The target is a DUF3263 domain-containing protein from Rhodococcus, and the binder is a nanobody. Everything reported here, structures and outcomes alike, is computed by a structure prediction model, not measured, and real binding may differ.

Target sequence: MNAEERAMLELARIWAPYGGARPGDILVEFGISPAMFYARITRLLRTIAIRNMPLAERHLIQENAARYSVSPVSM

Starting nanobody sequence: QVQLQESGGGVVGPGGSLRLACAFSGRFSRLLKMAWFRQTPGEERDFVAAISARNGGTSYGDFVEGRFTITRDNAKNTVNLQMNFLKPEDTADYYCAAVDRLNSYSYEMYWGQGTQVTVSS

The two are predicted to dock like this:
Amino acid sequence: MNAEERAMLELARIWAPYGGARPGDILVEFGISPAMFYARITRLLRTIAIRNMPLAERHLIQENAARYSVSPVSM
Amino acid sequence: QVQLQESGGGVVGPGGSLRLACAFSGRFSRLLKMAWFRQTPGEERDFVAAISARNGGTSYGDFVEGRFTITRDNAKNTVNLQMNFLKPEDTADYYCAAVDRLNSYSYEMYWGQGTQVTVSS
């Protein structure tokens, strides 16, 4: 996991209890939309390298990501 | 040591207004955002408003519905929340927070002590 991916994940983690990372922070820090940000977070959560994350925290992040999911065709 | 201290809470009737202030001091590594959250007993903290330290951009929780305005006063090292058209549902402890980027891959959130807002029906 590279430095940008670590920063993205940490932003998602700190905001997880509070409805998710703010679109403005995502834009300023990474130059991408919230939908793109959370698509990349979802992919990162599938890797074995994040298996030490508490399950409740993972579920909160996944719940936040669902806010930006388009209709099921986008998966 | 980063310290945040809220003020301006109190009791107001429905439809009333309050102005909260958050004074901040200490040294941030790379301050990203100042924010307001609120909490009722037994519930999780809800996001209210945030302002970017870098460009002044603002964001609001959905329940705000245009009633609140976050501003920053750089001369006074304060972040303010103007709350208008207050409803009983806005009754909560209001917390100031700062989001600081500690290094290339980690962030920290600092919190104030809270100020009570009560909207009596």

Residues are numbered sequentially along each chain, so nanobody positions may differ from those in antibody numbering schemes.

In the starting design, the nanobody sits across two helices of the target and the loop between them. The first helix offers A7, L11, I14 and W15, a largely nonpolar strip, with R6 and E10 adding charge. The loop contributes Y18 and R22, and the second helix presents D25, V28 and E29. The binder's CDR3 covers much of the first helix: Y107 packs on A7, E10 and L11, M109 on I14 and W15, V99 on W15, and Y105 on R6. Near the second helix, K33 in CDR1 forms a salt bridge with D25, while R54 in CDR2 and R101 in CDR3 each form one with E29. L32 in CDR1 also packs on E29. Framework residues F37, F47 and W111 complete the interface around W15, Y18 and R22.

Each design below is compared with the working design, meaning the best one so far, which at first is the starting nanobody.

## Design 1: A53S

This design carries A53S, a mutation in CDR2. Once it is introduced, the predicted interaction between binder and target weakens, and the working design stays as it was. A53 has no steady contact with the target. The model gives no reliable placement for the serine variant, so the contacts do not explain the loss. The change adds a small polar group at the edge of the interface.

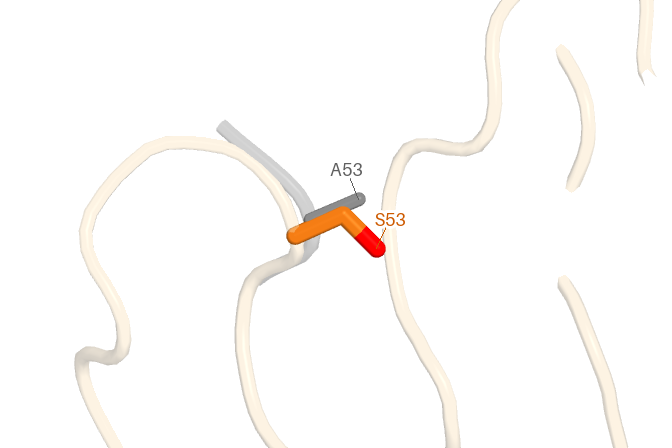
A53S in close-up, with the old side chain in gray and the new one in orange; no target residue, which would be blue, is close enough to be drawn. Each close-up shows one of several predicted models, with close polar atoms joined by dashes; the description keeps to bonds found in a majority of the models.

## Design 2: L32F + R101N + Y105M

This design combines L32F in CDR1 with R101N and Y105M in CDR3. The triple mutant is classified, by prediction, as strongly affinity-reducing, and none of its mutations is kept. In the working design, L32 packs on target E29, R101 forms a salt bridge with the same residue, and Y105 packs on R6. The variant has no dependable predicted pose, so its new contacts cannot be read. Asparagine is uncharged and cannot replace the arginine's salt bridge, which may contribute to the loss, but the three effects are not separated.

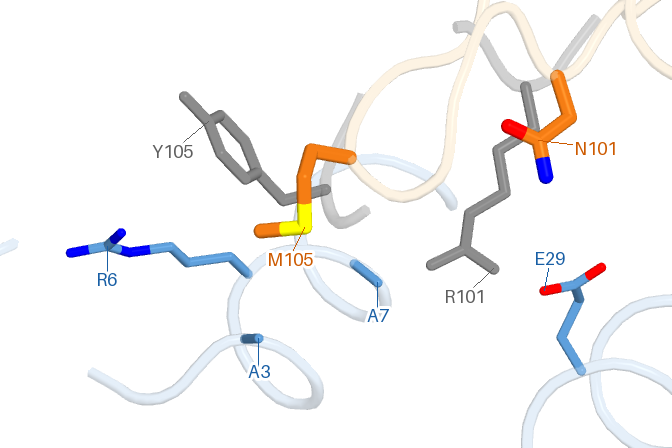
Y105M and R101N laid onto the earlier design's pose, near target residues A3, R6, A7 and E29.

## Design 3: N55D

This design carries N55D in CDR2. When it is applied, contact with the target is expected to weaken greatly, so N55 stays. The asparagine makes only marginal contact with target V28, and the aspartate variant is not placed with confidence. The mutation introduces a negative charge on the side of the binder that faces the second helix, where D25 and E29 are also negative. Repulsion is a plausible reason for the loss.

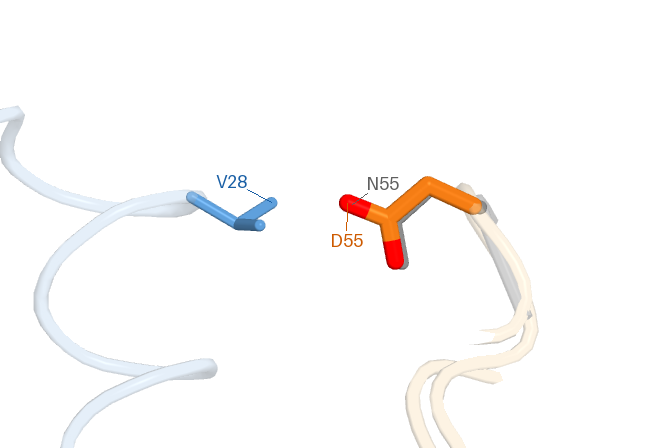
N55D laid onto the earlier design's pose, with target residue V28.

## Design 4: Y107A

This design carries Y107A in CDR3. The predicted binding call against the target is a large loss, and the tyrosine is retained. Y107 packs on A7, E10 and L11 of the first helix, near the middle of the interface. Alanine keeps only a small methyl group in place of the aromatic ring. The likely problem is the lost bulk, although no trustworthy pose shows how the binder would respond.

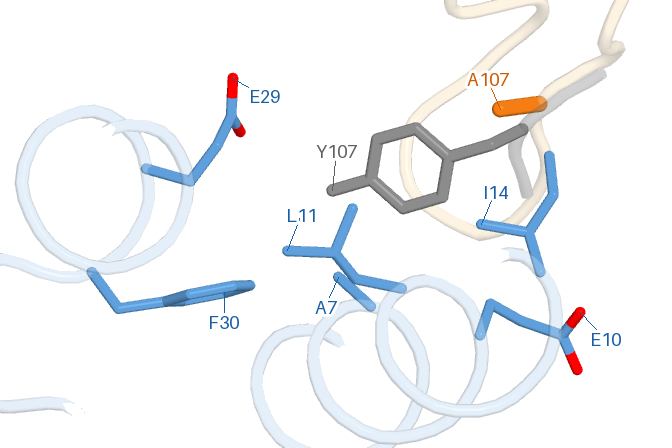
Y107A laid onto the earlier design's pose, with target residues A7, E10, L11, I14, E29 and F30.

## Design 5: Y107F

This design carries Y107F, at the same CDR3 position. Relative to the working design, the mutation is predicted to be beneficial for binding the target, and F107 is carried forward. The phenylalanine keeps the contacts with A7, E10 and L11 and adds packing on I14, E29 and F30, so it now touches both helices. Elsewhere, M109 gains packing on Y18. Phenylalanine keeps the aromatic ring but lacks tyrosine's polar hydroxyl, which probably suits the nonpolar surface of L11, I14 and F30.

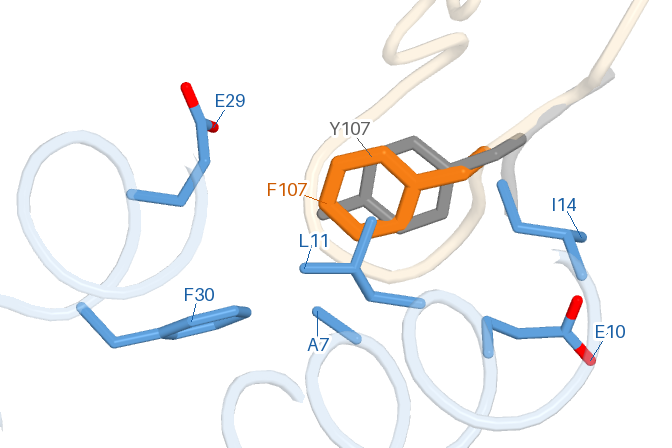
Y107F with target residues A7, E10, L11, I14, E29 and F30.

## Design 6: S104G + Y105L + M109L

This design combines three CDR3 mutations, S104G, Y105L and M109L. Once they are introduced, the interaction is predicted to weaken greatly, and all three are dropped. In the working design, S104 lies at the margin of A3 and A7, Y105 packs on A3 and R6, and M109 packs on I14, W15 and Y18. None of the replacements has a confident predicted placement. Losing the aromatic ring at 105 and changing the side chain's shape at 109 could both matter, but the combination does not show which does.

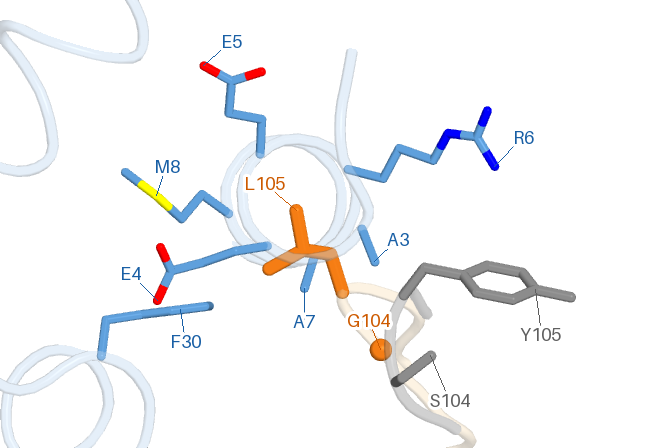
Y105L and S104G laid onto the earlier design's pose, near target residues A3, R6, A7 and F30.

## Design 7: L32Q + K33H + S104N

This design pairs two CDR1 mutations, L32Q and K33H, with S104N in CDR3. The mutant is classified, by prediction, as strongly affinity-reducing, and the working design is unchanged. L32 packs on D25 and E29, while K33 packs on W15, R22 and D25 and forms a salt bridge with D25. S104 only grazes A3 and A7. Histidine is less reliably charged than lysine, so a weaker pairing with D25 is one possible cause. The model offers no firm pose, and the three contributions remain mixed.

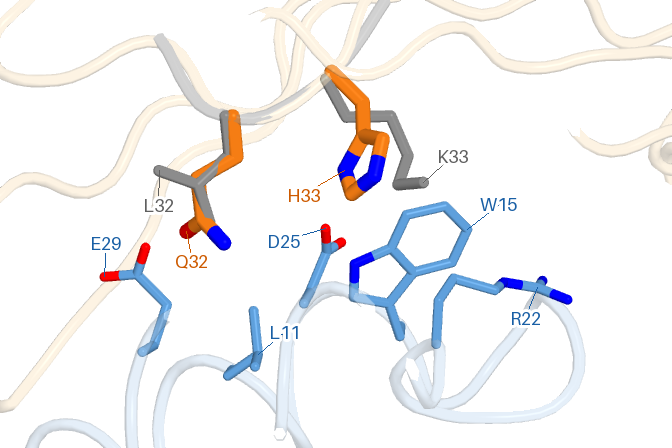
K33H and L32Q laid onto the earlier design's pose, with target residues L11, W15, R22, D25 and E29.

## Design 8: R30N

This design carries R30N in CDR1. When it is applied, contact with the target is expected to weaken greatly, so R30 remains. In the working design, R30 forms a salt bridge with target E29. Asparagine is polar but uncharged and cannot form that bridge. Its loss is the simplest explanation, although the variant's own arrangement is not predicted with confidence.

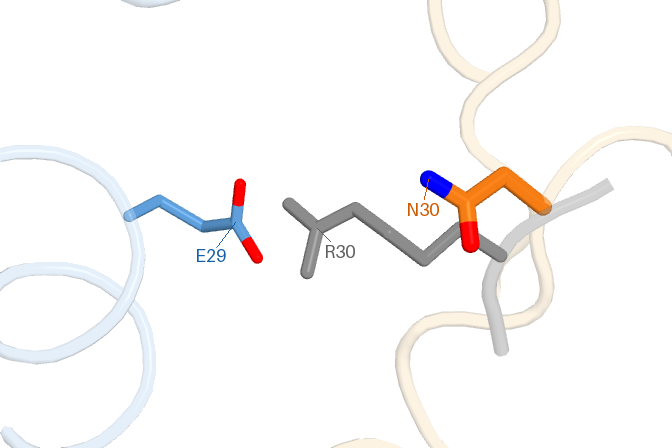
R30N beside target residue E29.

## Design 9: A53S + V99M + Y105E

This design brings A53S in CDR2 together with V99M and Y105E in CDR3. The predicted binding call against the target is a gain, and all three mutations enter the working design. S53 still has no steady contact. M99 keeps V99's packing on W15 and adds L11. E105 keeps the packing on A3 and R6, and gains a salt bridge with R6 and a backbone-to-backbone hydrogen bond with A7.

Other contacts shift as well. F107 gains a hydrogen bond from its backbone to E10, while L32 loses its packing on D25 and K33 loses its packing on R22 and D25. The new charge pairing with R6 is a reasonable source of the improvement, but no single mutation can be credited. A53S alone is predicted to be unfavorable in the starting design, so its part here is unclear.

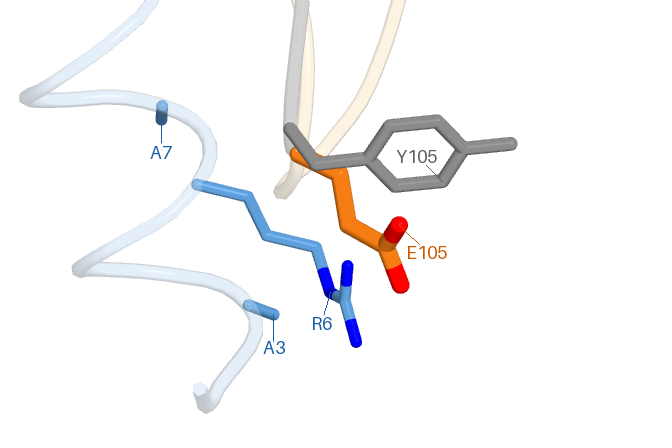
Y105E with target residues A3, R6 and A7.

## Design 10: K33S

This design carries K33S in CDR1. Relative to the working design, the mutation is predicted to be beneficial for binding the target, and S33 is carried forward. The lysine's salt bridge with D25 gives way to a hydrogen bond between S33 and the same residue. Around it, L32 regains packing on D25, while F47 and A50 gain packing on R22. In exchange, E105 loses its backbone hydrogen bond with A7, and F107 loses both its backbone hydrogen bond to E10 and its packing on E29. One inference is that the smaller serine leaves room for its neighbors while still satisfying D25.

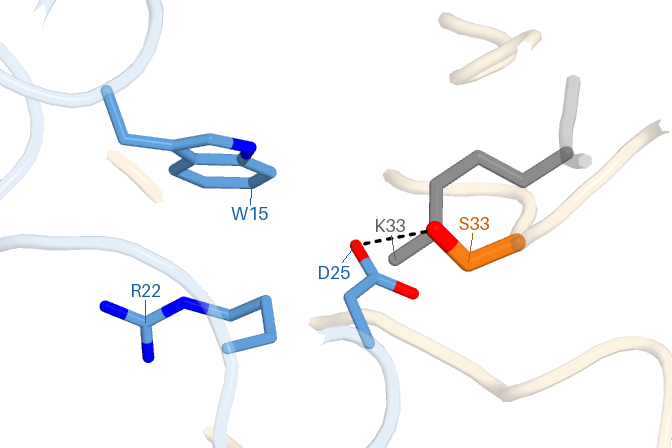
K33S with target residues W15, R22 and D25.

## Design 11: S33L + R54I + N55G

This design combines S33L in CDR1 with R54I and N55G in CDR2. Once they are introduced, the interaction is predicted to weaken greatly, and none is kept. The binder also settles into a different pose. L33 packs on W15 and Y18 instead of hydrogen bonding to D25, I54 packs on D25 instead of V28, and G55 makes only slight contact with D25. Leucine cannot replace serine's hydrogen bond, which may favor the shift, but the three mutations cannot be told apart.

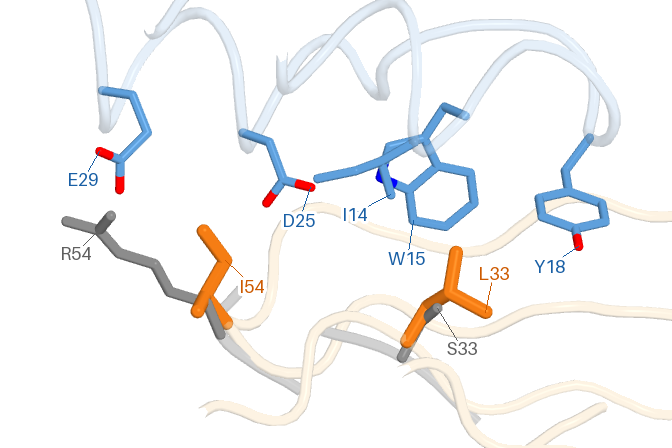
S33L and R54I in the new pose, with the old binder laid onto it, near target residues I14, W15, Y18, D25 and E29.

## Design 12: L32W

This design carries L32W in CDR1. The mutant is classified, by prediction, as strongly affinity-reducing, and L32 stays. The leucine packs on D25 and E29, whereas the tryptophan packs only on E29. F107 gains packing on I14, but this does not rescue the design. Tryptophan's much larger side chain may fit poorly here.

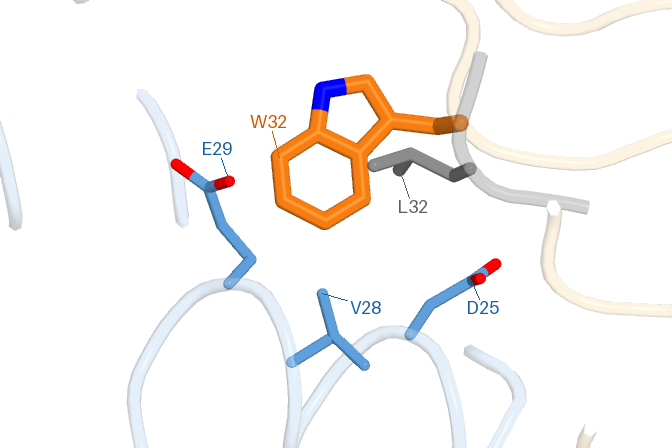
L32W with target residues D25, V28 and E29.

## Design 13: L32F + R54N + S106G

This design combines L32F in CDR1, R54N in CDR2 and S106G in CDR3. When they are applied, contact with the target is expected to strengthen, and all three are carried forward. F32 keeps the packing on D25 and E29. N54 has only a light touch on V28, where R54 packed, and G106 gives up a marginal contact with E10. The clearest gain is at the unchanged S52, which now packs on G24 and hydrogen bonds to both D25 and its backbone. The added polar contacts may help, but which mutation brings them about is unresolved.

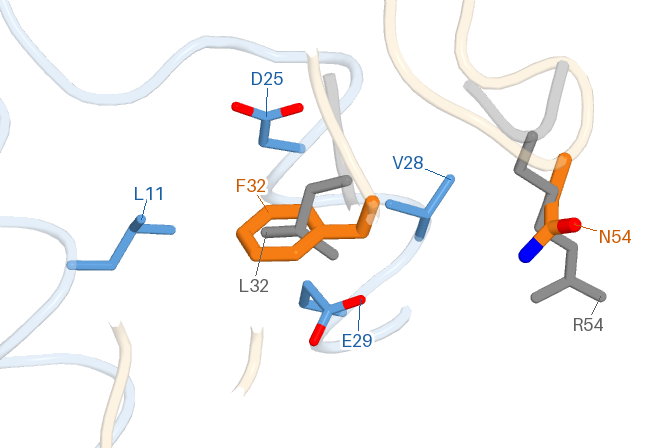
L32F and R54N with target residues L11, D25, V28 and E29.

## Design 14: S33K

This design carries S33K, which restores the starting residue in CDR1. The predicted binding call against the target is a large loss, so S33 stays. S33 hydrogen bonds to D25, and the lysine variant has no dependable predicted pose. Lysine's charge could in principle pair with D25, so charge alone does not explain the result. Its greater length may no longer suit the rearranged surroundings.

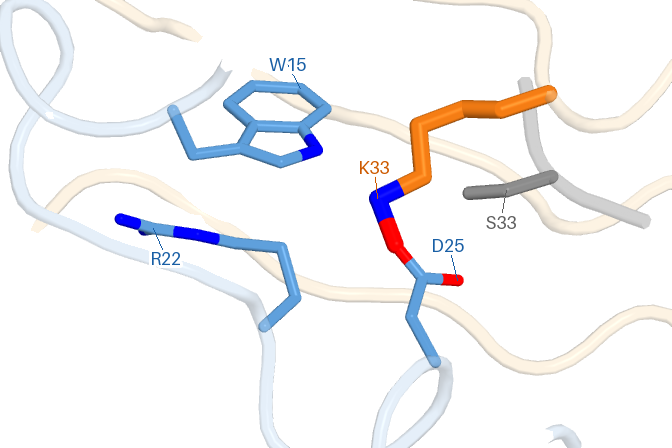
S33K with target residues W15, R22 and D25.

## Design 15: S59K

This design carries S59K in CDR2. Relative to the working design, the mutation is predicted to be highly detrimental to binding the target, and S59 is retained. The serine sits at the fringe of the interface, just within reach of target R22. Lysine would bring a second positive charge near that arginine, so repulsion is a likely cause, though the variant's pose is uncertain.

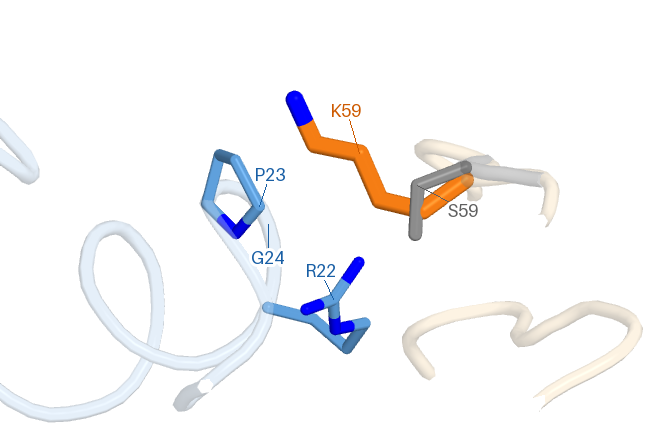
S59K laid onto the earlier design's pose, with target residues R22, P23 and G24.

## Design 16: S53R

This design carries S53R in CDR2. Once it is introduced, the predicted interaction weakens, and S53 stays. The serine only skims V28, while the arginine packs on it. At the same time, M109 loses its packing on I14. The extra contact at the edge apparently does not make up for the change; a long, charged side chain is a poor match for nonpolar V28.

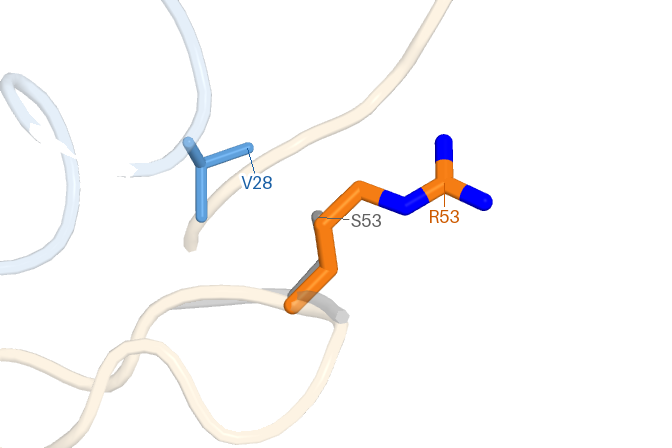
S53R with target residue V28.

## The final design

The best design overall is the one that emerges from L32F + R54N + S106G. Relative to the start it carries L32F, K33S, A53S, R54N, V99M, Y105E, S106G and Y107F, and it is predicted to bind far better.

Final nanobody sequence: QVQLQESGGGVVGPGGSLRLACAFSGRFSRLFSMAWFRQTPGEERDFVAAISSNNGGTSYGDFVEGRFTITRDNAKNTVNLQMNFLKPEDTADYYCAAMDRLNSEGFEMYWGQGTQVTVSS

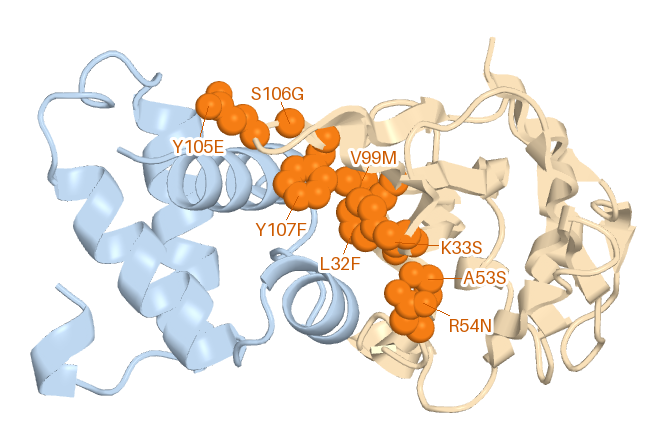
The whole final complex, with the target in pale blue, the binder in pale orange and the side chains that differ from the start as orange spheres.

## What this target wants from a binder

The predictions favor an aromatic, nonpolar side chain at 107, set against A7, L11 and F30. Phenylalanine is preferred to tyrosine there, and alanine is strongly disfavored. Nearby, M99 and M109 cover I14 and W15, while framework residues F37, F47 and W111 pack around W15, Y18 and R22; these framework positions are not varied.

The acidic second helix calls for well-placed partners. R30 pairs with E29, and removing its charge is costly. R101 pairs with E29 too, but its replacement is tried only in combination. Facing D25, a small polar serine at 33 is favored over lysine, and leucine appears only in a losing combination. At 32, phenylalanine is compatible with the best design, though it also appears in a losing combination, while tryptophan is disfavored.

At R6, glutamate at 105 offers a matching charge, with its benefit still tied to the mutations made alongside it. Around the rim, the predictions advise against adding charge without a partner: aspartate at 55, lysine at 59 and arginine at 53 all score as losses.